Interviewer: The target is an ArsR family transcriptional regulator from a Deltaproteobacteria bacterium, and the binder is a nanobody; residues are counted straight along each chain, not by an antibody numbering scheme.
Target sequence: MHWDYWADLLKAMAHPIRLKILERLLEDDACVKDLWGCLDLPQAVVSQHLAILRNKGIVKCQREGNTVRYYVRDPKVREIIIMLKEEKDASV
Starting nanobody: QVQLVESGGGLVQVGGSLRLSCVVSGSDSSNYSMGWYRQAPGKRREMVADITPGGITLYAGSVKGRFTISRDNAKKTSYLQMNNVKPEDTGVYYCRLILDIIYWGQGTQVTVSS

This is the structural model for those sequences.
């Protein structure tokens, strides 16, 4: 792994909305319309941030029957988000 | 061609234990996440547990402390140890693998009876 890879990865993740999207996709890799409802954000805002994550290869979509599921494809992103979520859950 | 085969499902008493296995074939899955999902009738499929290539685990709140996910890369197998099972744990359990795409197993039924 090169530092250029890590820098690009972290830059793509560096937004509160994108971090919320990534956390939600770890727990529920549902289609986009479920995602913006769950995040209480406008569809256009969620779609813009999803496009950033897709363009960097961090998330992908896959058709499953009549639905499209988004998921976190990058295993290092999954590890980072899990670590951040565990810290959030442990802050009591 | 990647295939996932779950086993170990069945009937289990409330408070009992059950171990599910998921064998992966057709992949060198050393650098991808493996996970377990479940679906009860009339409900959406939900994440139960996930484990990364680095061994970092994630659990649904409803199973944390009761279920343990693990992996044996030499056997290309993921395990879900289910302890202190409850009626709400009843459902079809699916193994999931993330590679170039998401792969799902056929599912194995777990039924918790009192």
């Amino acid at each position: 792994m090169h530092w250029d890879y890590w820098a690009d990865l972290l830059k793509a993740m560096a937004h509160p909305i994108r971090l919320k999207i990534l956390e939600r996709l770890l727990e529920d890799d549902a289609c986009v319309k479920d995602l913006w409802g769950c995040l209480d954000l406008p569809q256009a805002v969620v779609s813009q941030h999803l496009a950033i994550l897709r363009n960097k290869g961090i998330v992908k979509c896959q058709r499953e029957g009549n639905t499209v599921r988004y998921y976190v494809r990058d295993p290092k992103v999954r590890e980072i988000i899990i670590m951040l979520k565990e810290e959030k859950d442990a802050s009591v | 061609q990647v295939q996932l085969v779950e086993s170990g499902g069945g009937l289990v008493q409330v408070g009992g234990s059950l171990r599910l296995s998921c064998v992966v074939s057709g992949s060198d899955s050393s650098n991808y996440s493996m996970g377990w999902y479940r679906q009860a009738p009339g409900k959406r499929r939900e994440m139960v547990a996930d484990i990364t290539p680095g061994g970092i685990t994630l659990y649904a709140g409803s199973v944390k402390g009761r279920f343990t996910i693990s992996r044996d890369n030499a056997k290309k197998t993921s395990y879900l140890q289910m302890n202190n099972v409850k009626p709400e744990d009843t459902g079809v359990y699916y193994c999931r693998l993330i590679l170039d795409i998401i792969y799902w197993g056929q599912g194995t039924q777990v039924t918790v009876s009192s």

Designer: Nothing here is measured in a lab: the structures are computed, and each effect is called from a structure prediction model's own score for the interface.

Interviewer: Trial 1 makes three swaps in the nanobody: S33F in CDR1, I56L in CDR2 and I101F in CDR3. Is it predicted to be a worse binder than the starting design?

Designer: In the start, S33 hydrogen-bonds to the target's R78, I56 rests against the target's E79 and I82, and I101 lies against its Q62. Yes, it is predicted to bind far worse. The model no longer settles on a reliable placement, so there are no new contacts to read. Two bulky phenylalanines may crowd a close-fitting surface, though the three swaps can't be separated. The start remains the current lead.

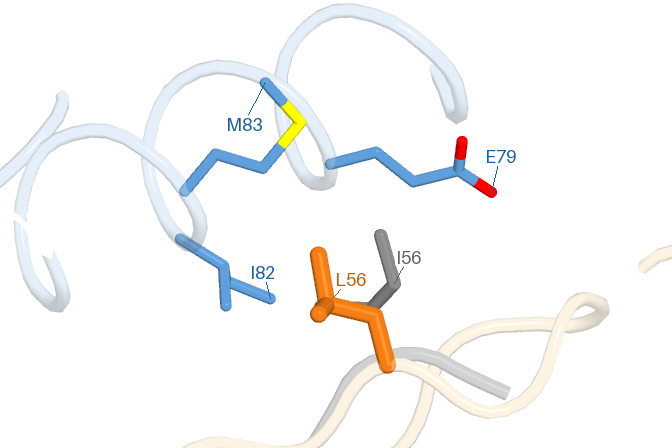
I56L at the target's E79, I82 and M83, with the old side chain in gray, the new one in orange and the target's residues in blue. Each close-up shows one of several predicted models, with close polar atoms joined by dashes; the discussion ignores those that don't recur across predictions.

Interviewer: Trial 2 pairs S33D in CDR1 with L99E in CDR3. Is predicted binding impaired by these swaps?

Designer: S33 holds its hydrogen bond to the target's R78, while L99 only grazes the target's R73. Yes, badly impaired, according to the model, and the binder's position becomes too uncertain to describe. That is puzzling, because both new acids would sit near arginines. Simple charge attraction doesn't explain the result. The lead is unchanged.

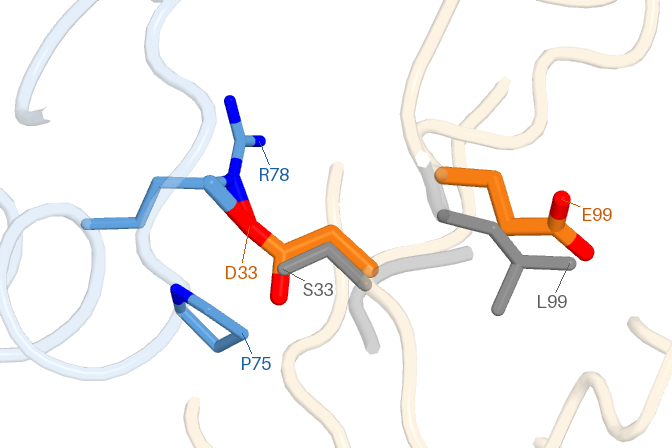
S33D and L99E, shown with the target's P75 and R78.

Interviewer: Trial 3 has G54D in CDR2 and I98G in CDR3. I'm worried they might wreck binding. Should I be?

Designer: The backbone of G54 hydrogen-bonds to the target's E79, and I98 lies across the target's Y71, R73 and R78. Yes, binding is predicted to worsen greatly, with no trustworthy pose. One likely reason is that G54D brings a negative charge up to E79, which is also negative. Glycine at 98 also gives up a greasy side chain, so the blame can't be divided. The start stays in front.

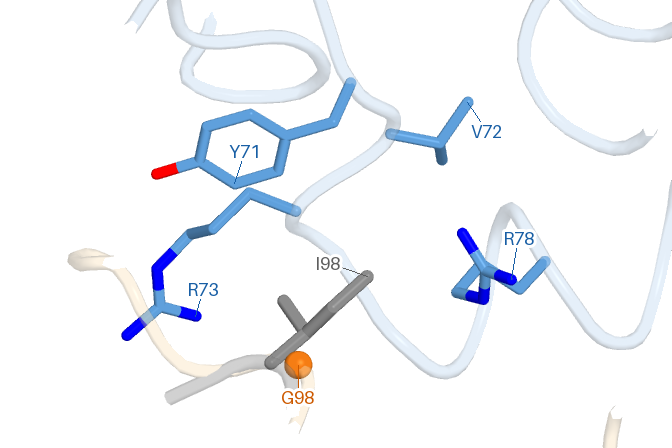
I98G laid onto the earlier design's pose, beside the target's Y71, V72, R73 and R78.

Interviewer: Trial 4 swaps two CDR residues, L58I in CDR2 and I101T in CDR3. Pick the right word for the variant's predicted binding: stronger or weaker?

Designer: L58 nestles against the target's L26, I82 and K85, and I101 against its Q62. Weaker, by a plain margin. I58 keeps I82 and K85 but loses L26, while T101 trades its packing for a hydrogen bond to Q62. The lost contact with L26 may be the cost, since leucine and isoleucine are equally greasy but differently shaped. The lead doesn't move.

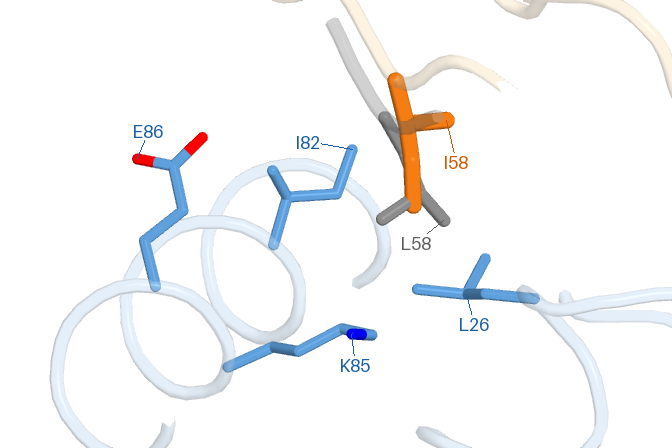
L58I against the target's L26, I82, K85 and E86.

Interviewer: Trial 5 combines S33D in CDR1 with P53I and I56V in CDR2. Is this a worse binder than the current lead, as predicted?

Designer: S33 bonds to the target's R78, P53 sits on the target's P75, and I56 covers E79 and I82. Yes, it is predicted to bind worse, though not drastically. D33 does form a salt bridge with R78, and V56 keeps both of its neighbors. But I53 has only slight contact with P75 and E79, and I98 loses its packing against R73. The weakened contact at P75 is a plausible cause, and the new salt bridge evidently doesn't make up the difference. The swaps are dropped.

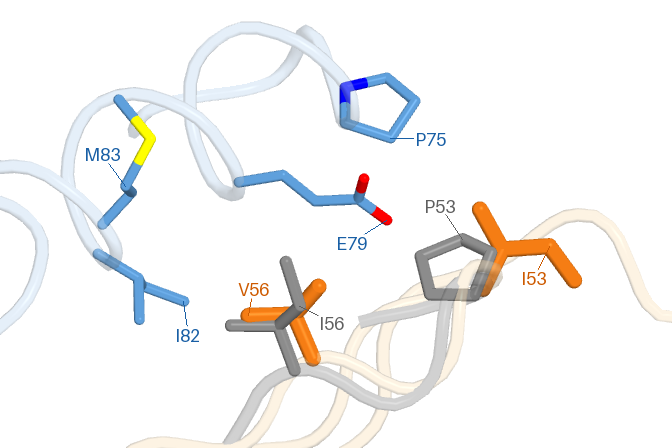
P53I and I56V near the target's P75, E79, I82 and M83.

Interviewer: Trial 6 brings D50E and L58S in CDR2, plus R96V in CDR3. Is predicted binding impaired?

Designer: D50 forms a salt bridge with the target's R78, and L58 fills the patch made by L26, I82 and K85. R96 is a positive charge uncomfortably close to R78. Yes, heavily impaired in the prediction, and the pose can't be relied on. R96V removes a repulsion, so the trouble more likely comes from elsewhere. Small, polar serine is a poor replacement for leucine on a greasy patch, but D50E may contribute too. The start is still the lead.

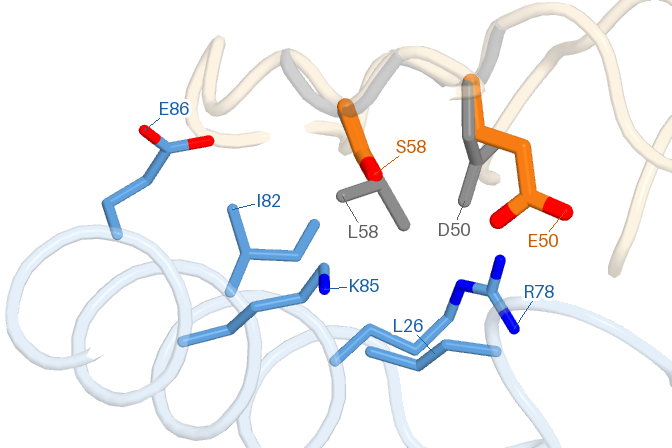
D50E and L58S laid onto the earlier design's pose, with the target's L26, R78, I82, K85 and E86.

Interviewer: Trial 7 puts in D50W in CDR2 and I101M in CDR3. Might these wreck binding?

Designer: Before the change, D50 pairs with the target's R78 and I101 rests on its Q62. Yes, a large loss is predicted, and the model can't place the variant with confidence. Tryptophan removes the charge that pairs with R78 and adds a great deal of bulk, which probably hurts. I101M came along, so that stays an inference. The lead is kept.

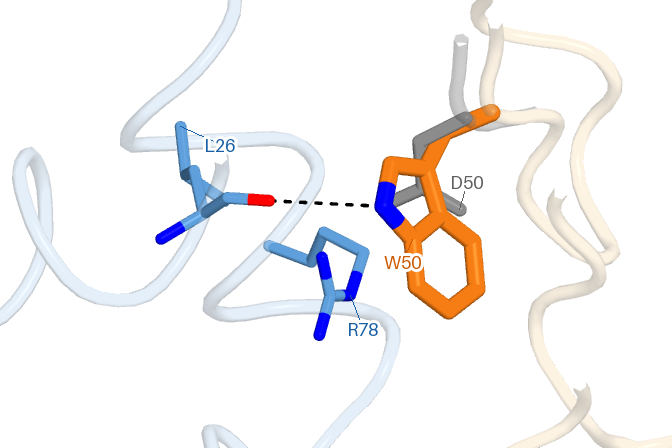
D50W beside the target's L26 and R78.

Interviewer: Trial 8 is a single swap at the same CDR2 position, D50Q. Stronger or weaker predicted binding?

Designer: D50 still has its salt bridge with the target's R78 at this point. Stronger, the model says, by a plain margin. The side chain of Q50 hydrogen-bonds to R78 and also to the backbone of the target's L26. T52 now packs against R78 as well, although S33 loses its hydrogen bond there. The likely gain is that a neutral amide can serve two polar partners at once. D50Q is carried forward in the new current lead.

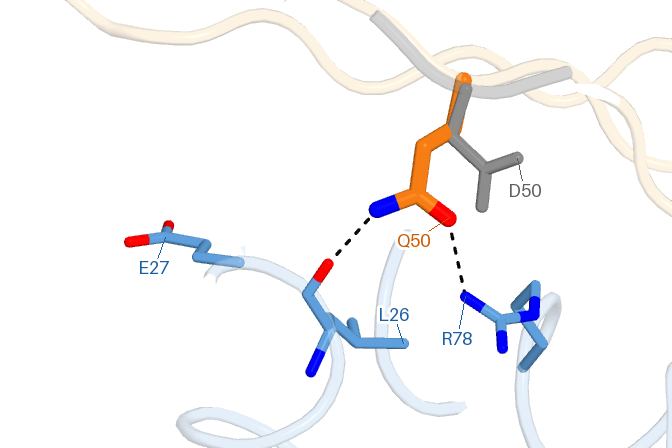
D50Q with the target's L26, E27 and R78.

Interviewer: Trial 9 adds T52R in CDR2 and D100L in CDR3. Is it a worse binder than the current lead in the predictions?

Designer: T52 packs against the target's R78 and E79 and hydrogen-bonds to E79. D100 uses its backbone to hydrogen-bond to the target's K60. Yes, far worse is the prediction, without a dependable pose. Leucine at 100 takes a negative charge away from the neighborhood of a lysine, and that may matter. T52R could be equally responsible. The D50Q design remains the lead.

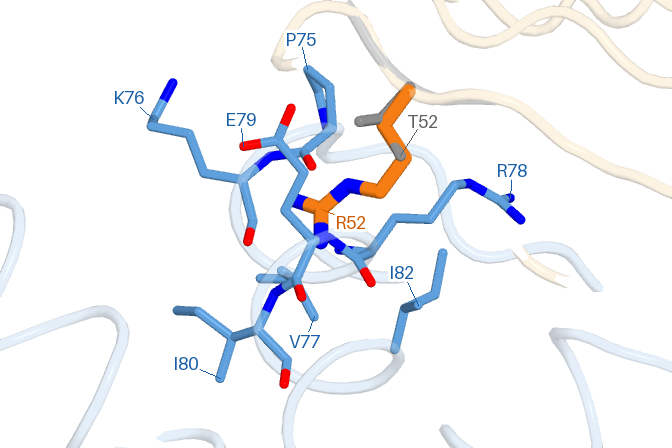
T52R laid onto the earlier design's pose, among the target's P75, K76, V77, R78, E79, I80 and I82.

Interviewer: Trial 10 makes S33N in CDR1, with R96V and I98L in CDR3. Is predicted binding impaired?

Designer: In this lead, S33 has only light contact with the target's P75 and R78. R96 forms a salt bridge with the target's D29 while still sitting near R78, and I98 packs against Y71 and R73. Yes, severely impaired, as modelled, and the placement is unreliable. Valine can't replace the charge that pairs with D29, which is a fair suspicion but not an isolated one. None of the three is kept.

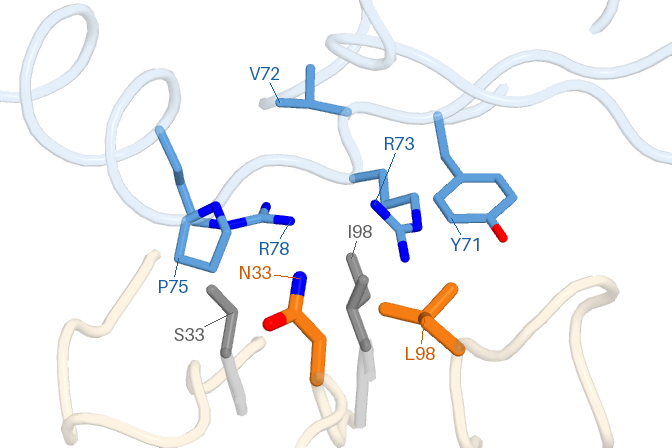
S33N and I98L by the target's Y71, V72, R73, P75 and R78.

Interviewer: Trial 11 swaps N31Y in CDR1 and P53A in CDR2. Should I worry about binding?

Designer: N31 just brushes the target's P75, whereas P53 packs firmly against it. Yes, binding is predicted to worsen, by a plain step. Y31 now packs on P75, but A53 has lost that proline and makes only faint contact with E79. Alanine is probably too small to do P53's job, and the tyrosine doesn't seem to compensate. The lead stands.

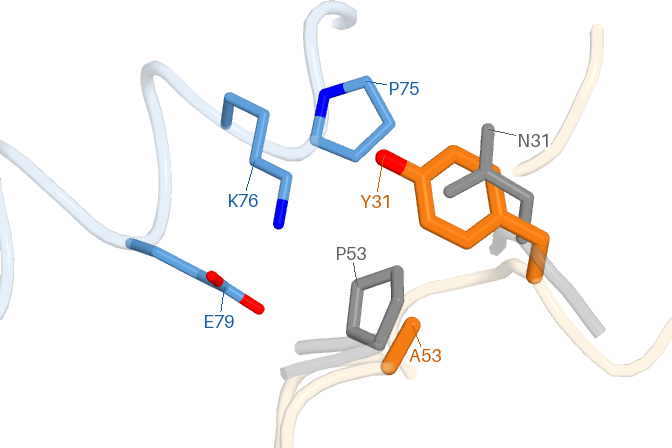
N31Y and P53A around the target's P75, K76 and E79.

Interviewer: Trial 12 is L99N alone, in CDR3. Stronger or weaker?

Designer: L99 hydrogen-bonds to the target's R73 through its backbone. Neither; predicted binding is about equal. The backbone of N99 bonds to the target's Y71 instead, and the neighboring D100 gains salt bridges with K60 and R73. A like-charge approach between the binder's R45 and the target's R69 also disappears. Those changes look favorable, yet the prediction hardly moves, and the contacts don't say why. L99N isn't carried forward from this trial.

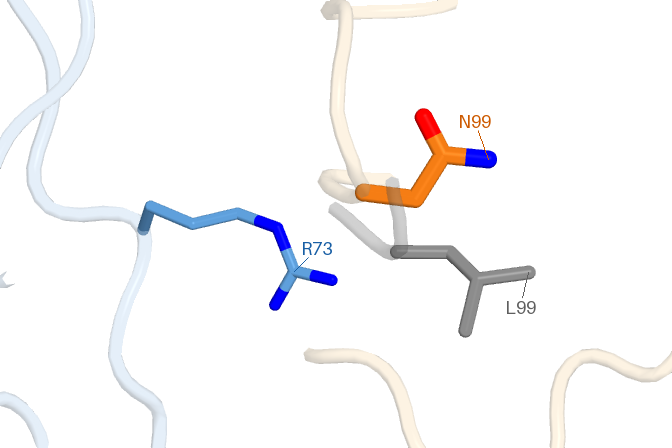
L99N near the target's R73.

Interviewer: Trial 13 has L99N again, now with S30N in CDR1 and I102T in CDR3. Is this a worse binder than the current lead, on prediction?

Designer: S30 has no steady contact with the target. L99 has its backbone bond to R73, and I102 bonds to the target's Q62 through its backbone while packing against Y71. No, it is predicted to bind better, by a plain margin. N99 now bonds to Y71 through its backbone and to R73 through its side chain, and D100 pairs with R73. T102 keeps both of I102's contacts, and N30 still touches nothing steadily. There are losses too, including a salt bridge between the binder's K64 and the target's E86. The extra polar contacts with R73 may help, but three swaps came together. All three join the lead.

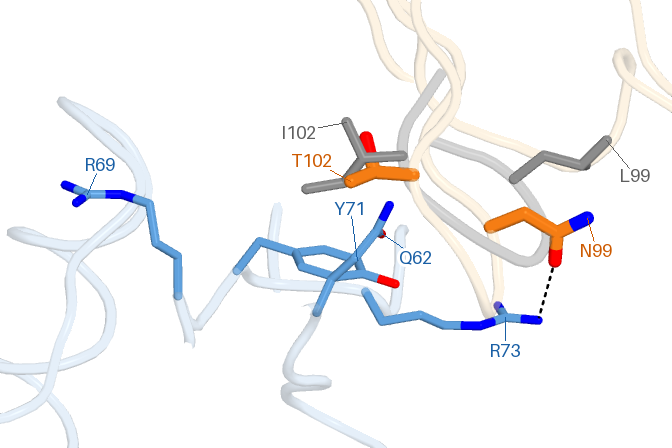
L99N and I102T with the target's Q62, R69, Y71 and R73.

Interviewer: Trial 14 swaps G54N in CDR2 and R96N in CDR3. Is predicted binding impaired?

Designer: G54 bonds to the target's E79 through its backbone, and R96 has its salt bridge with D29. Yes, strongly impaired, by the model's reckoning. N54 still hydrogen-bonds to E79 and packs against it, but N96 has no lasting contact. S33 regains a bond to R78, while N99 loses its bond to R73. The missing salt bridge with D29 is the likeliest cost, though G54N isn't cleared. The lead holds.

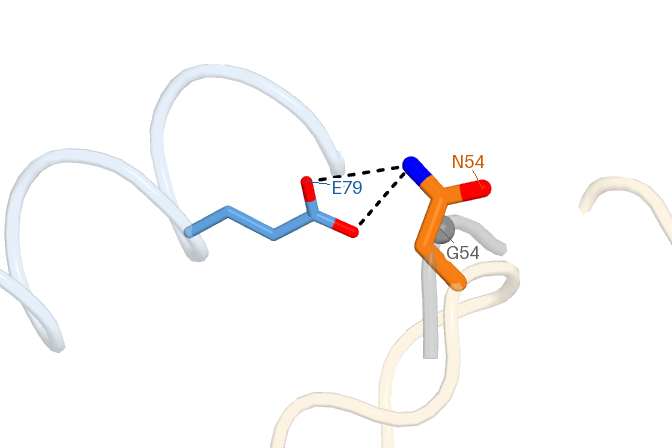
G54N at the target's E79.

Interviewer: Trial 15 is T102I, which puts the original CDR3 residue back. I'm worried it might harm binding. Should I be?

Designer: T102 bonds to the target's Q62 through its backbone and packs against Y71. Yes, binding is expected to worsen plainly. I102 makes the same two contacts, and D100 even gains a salt bridge with K60, but N99 loses its hydrogen bond to R73. The direct contacts don't explain the preference. Still, this single swap shows that threonine is favored at 102 in this background, so T102 stays.

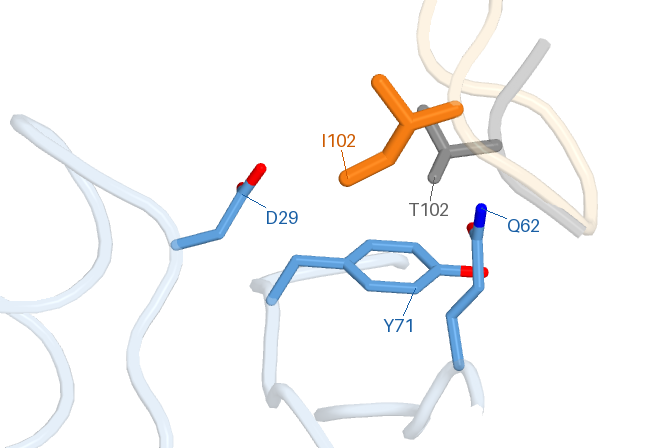
T102I with the target's D29, Q62 and Y71.

Interviewer: Trial 16 is I98D, also in CDR3. Which is it, stronger or weaker predicted binding?

Designer: I98 packs against the ring of the target's Y71. Weaker, and by a lot, in the model's view, with no pose worth interpreting. A charged aspartate is a poor stand-in for a greasy side chain resting on an aromatic ring, which probably accounts for it. I98 is kept.

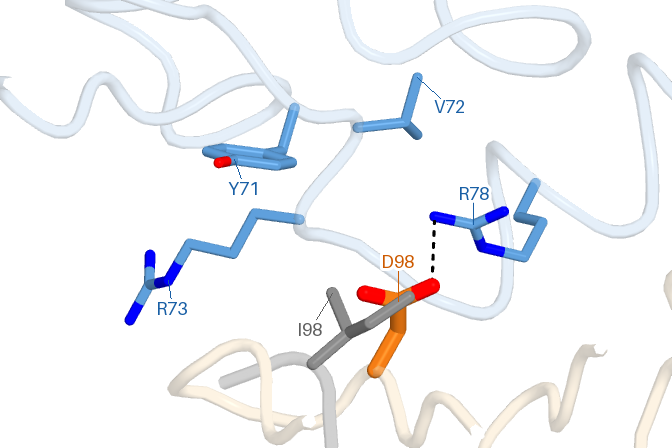
I98D among the target's Y71, V72, R73 and R78.

Interviewer: Trial 17 pairs S33T in CDR1 with I101P in CDR3. Is it predicted to be a worse binder than the current lead?

Designer: S33 lightly touches the target's P75 and R78, and I101 bonds to Y71 through its backbone. No, it is predicted to bind better, again by a plain margin. T33 now packs against R78, and so does I98. P101 has only marginal contact with Y71, while D100 exchanges its salt bridge with R73 for one with K60. Two backbone bonds are lost as well, from D100 to Y71 and from T102 to Q62. Threonine's extra methyl group may improve the fit against R78, but I101P can't be separated from it. Both swaps enter the lead.

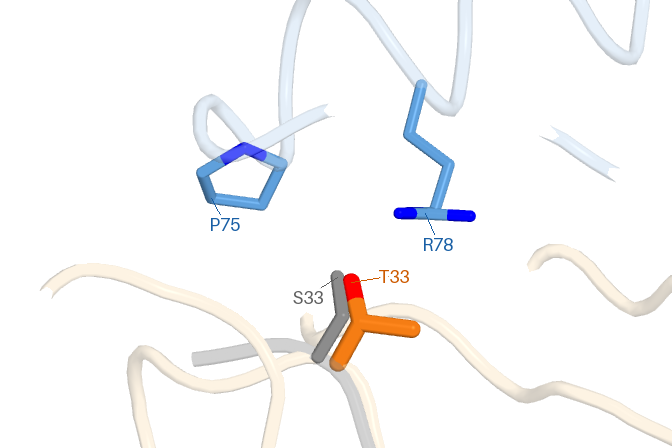
S33T by the target's P75 and R78.

Interviewer: Trial 18 is D100G, a single CDR3 swap. Is predicted binding impaired?

Designer: D100 packs against the target's K60 and R73 and forms a salt bridge with K60. Yes, it is impaired by a large margin in the prediction. G100 just skims Y71. P101 gains contact with Q62, but I98 and T102 both lose their packing on Y71, and N99 loses its bond to R73. Glycine has no side chain to answer K60's positive charge, which is probably a large part of the cost. D100 remains.

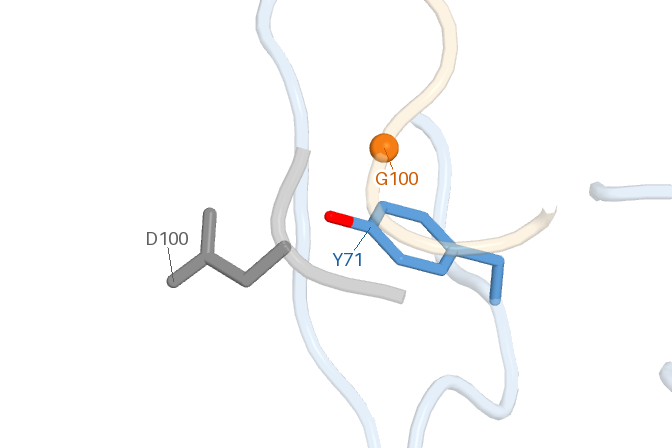
D100G with the old binder laid onto the new pose, at the target's Y71.

Interviewer: Trial 19 combines N31F in CDR1, T52V in CDR2 and N99Y in CDR3. Might these hurt binding?

Designer: N31 is only just in reach of the target's P75. T52 packs against R78 and E79 and hydrogen-bonds to E79, and N99 bonds to Y71 and R73. Yes, binding is predicted to worsen by a plain amount. F31 does no more than N31 did. V52 keeps the packing but can't make the hydrogen bond to E79, a likely cost. Y99 packs on R73 and P75 but gives up its side-chain bond to R73. D100 gains a salt bridge with R73, and G54 loses its backbone bond to E79. The three effects can't be untangled, and the lead is unchanged.

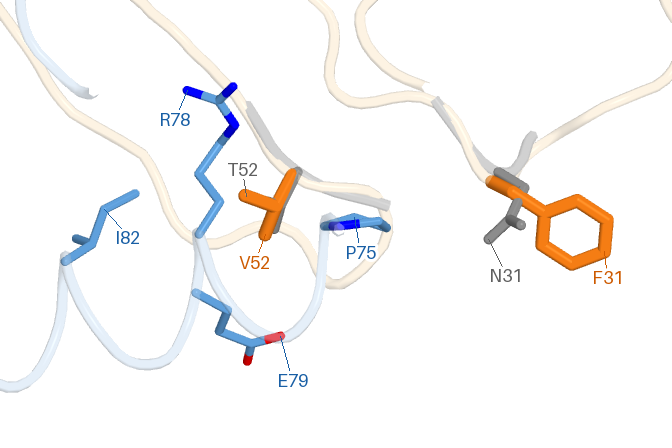
N31F and T52V near the target's P75, R78, E79 and I82.

Interviewer: So which design finishes in front?

Designer: The one from trial 17, carrying S30N, S33T, D50Q, L99N, I101P and I102T. It is predicted to bind far better than the start, with a confidently modelled interface. Whether it really binds is unknown.
Final nanobody: QVQLVESGGGLVQVGGSLRLSCVVSGSDSNNYTMGWYRQAPGKRREMVAQITPGGITLYAGSVKGRFTISRDNAKKTSYLQMNNVKPEDTGVYYCRLINDPTYWGQGTQVTVSS

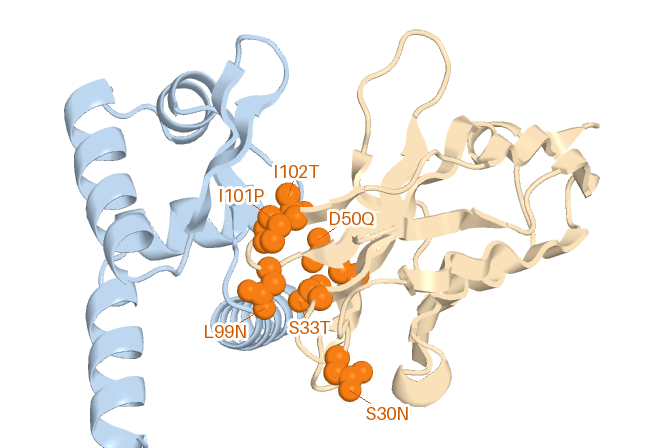
The whole final complex, with the target in pale blue, the binder in pale orange and the side chains that differ from the start as orange spheres.

Interviewer: What does this target want from a binder?

Designer: The predictions favor matching each patch with its own chemistry. At the target's R78, they favor a neutral, polar Q50, which also reaches L26's backbone; that swap was tested alone. T33 looks suitable beside it, while phenylalanine, aspartate and asparagine at 33 all came in losing combinations.

Along the helix, T52 and the backbone of G54 hold E79, P53 covers P75, and I56 and L58 supply greasy contact around I82. Each alternative there lost, but always in company, so those preferences are tentative.

In CDR3, the clearest needs are a negative charge at 100, facing K60 and R73, and a greasy residue at 98, against Y71. D100G and I98D each failed badly alone. Threonine is favored at 102 for reasons the contacts don't show. N99 offers R73 a polar partner, though L99N alone changed little. R96 seems worth keeping for D29, with less certainty.

What to avoid, then, is a charge at 98 or an empty side chain at 100, and, more cautiously, bulk at 50 or 33 and an added acid next to E79. And a new salt bridge isn't a guarantee: S33D made one with R78, and its combination was still predicted to be worse.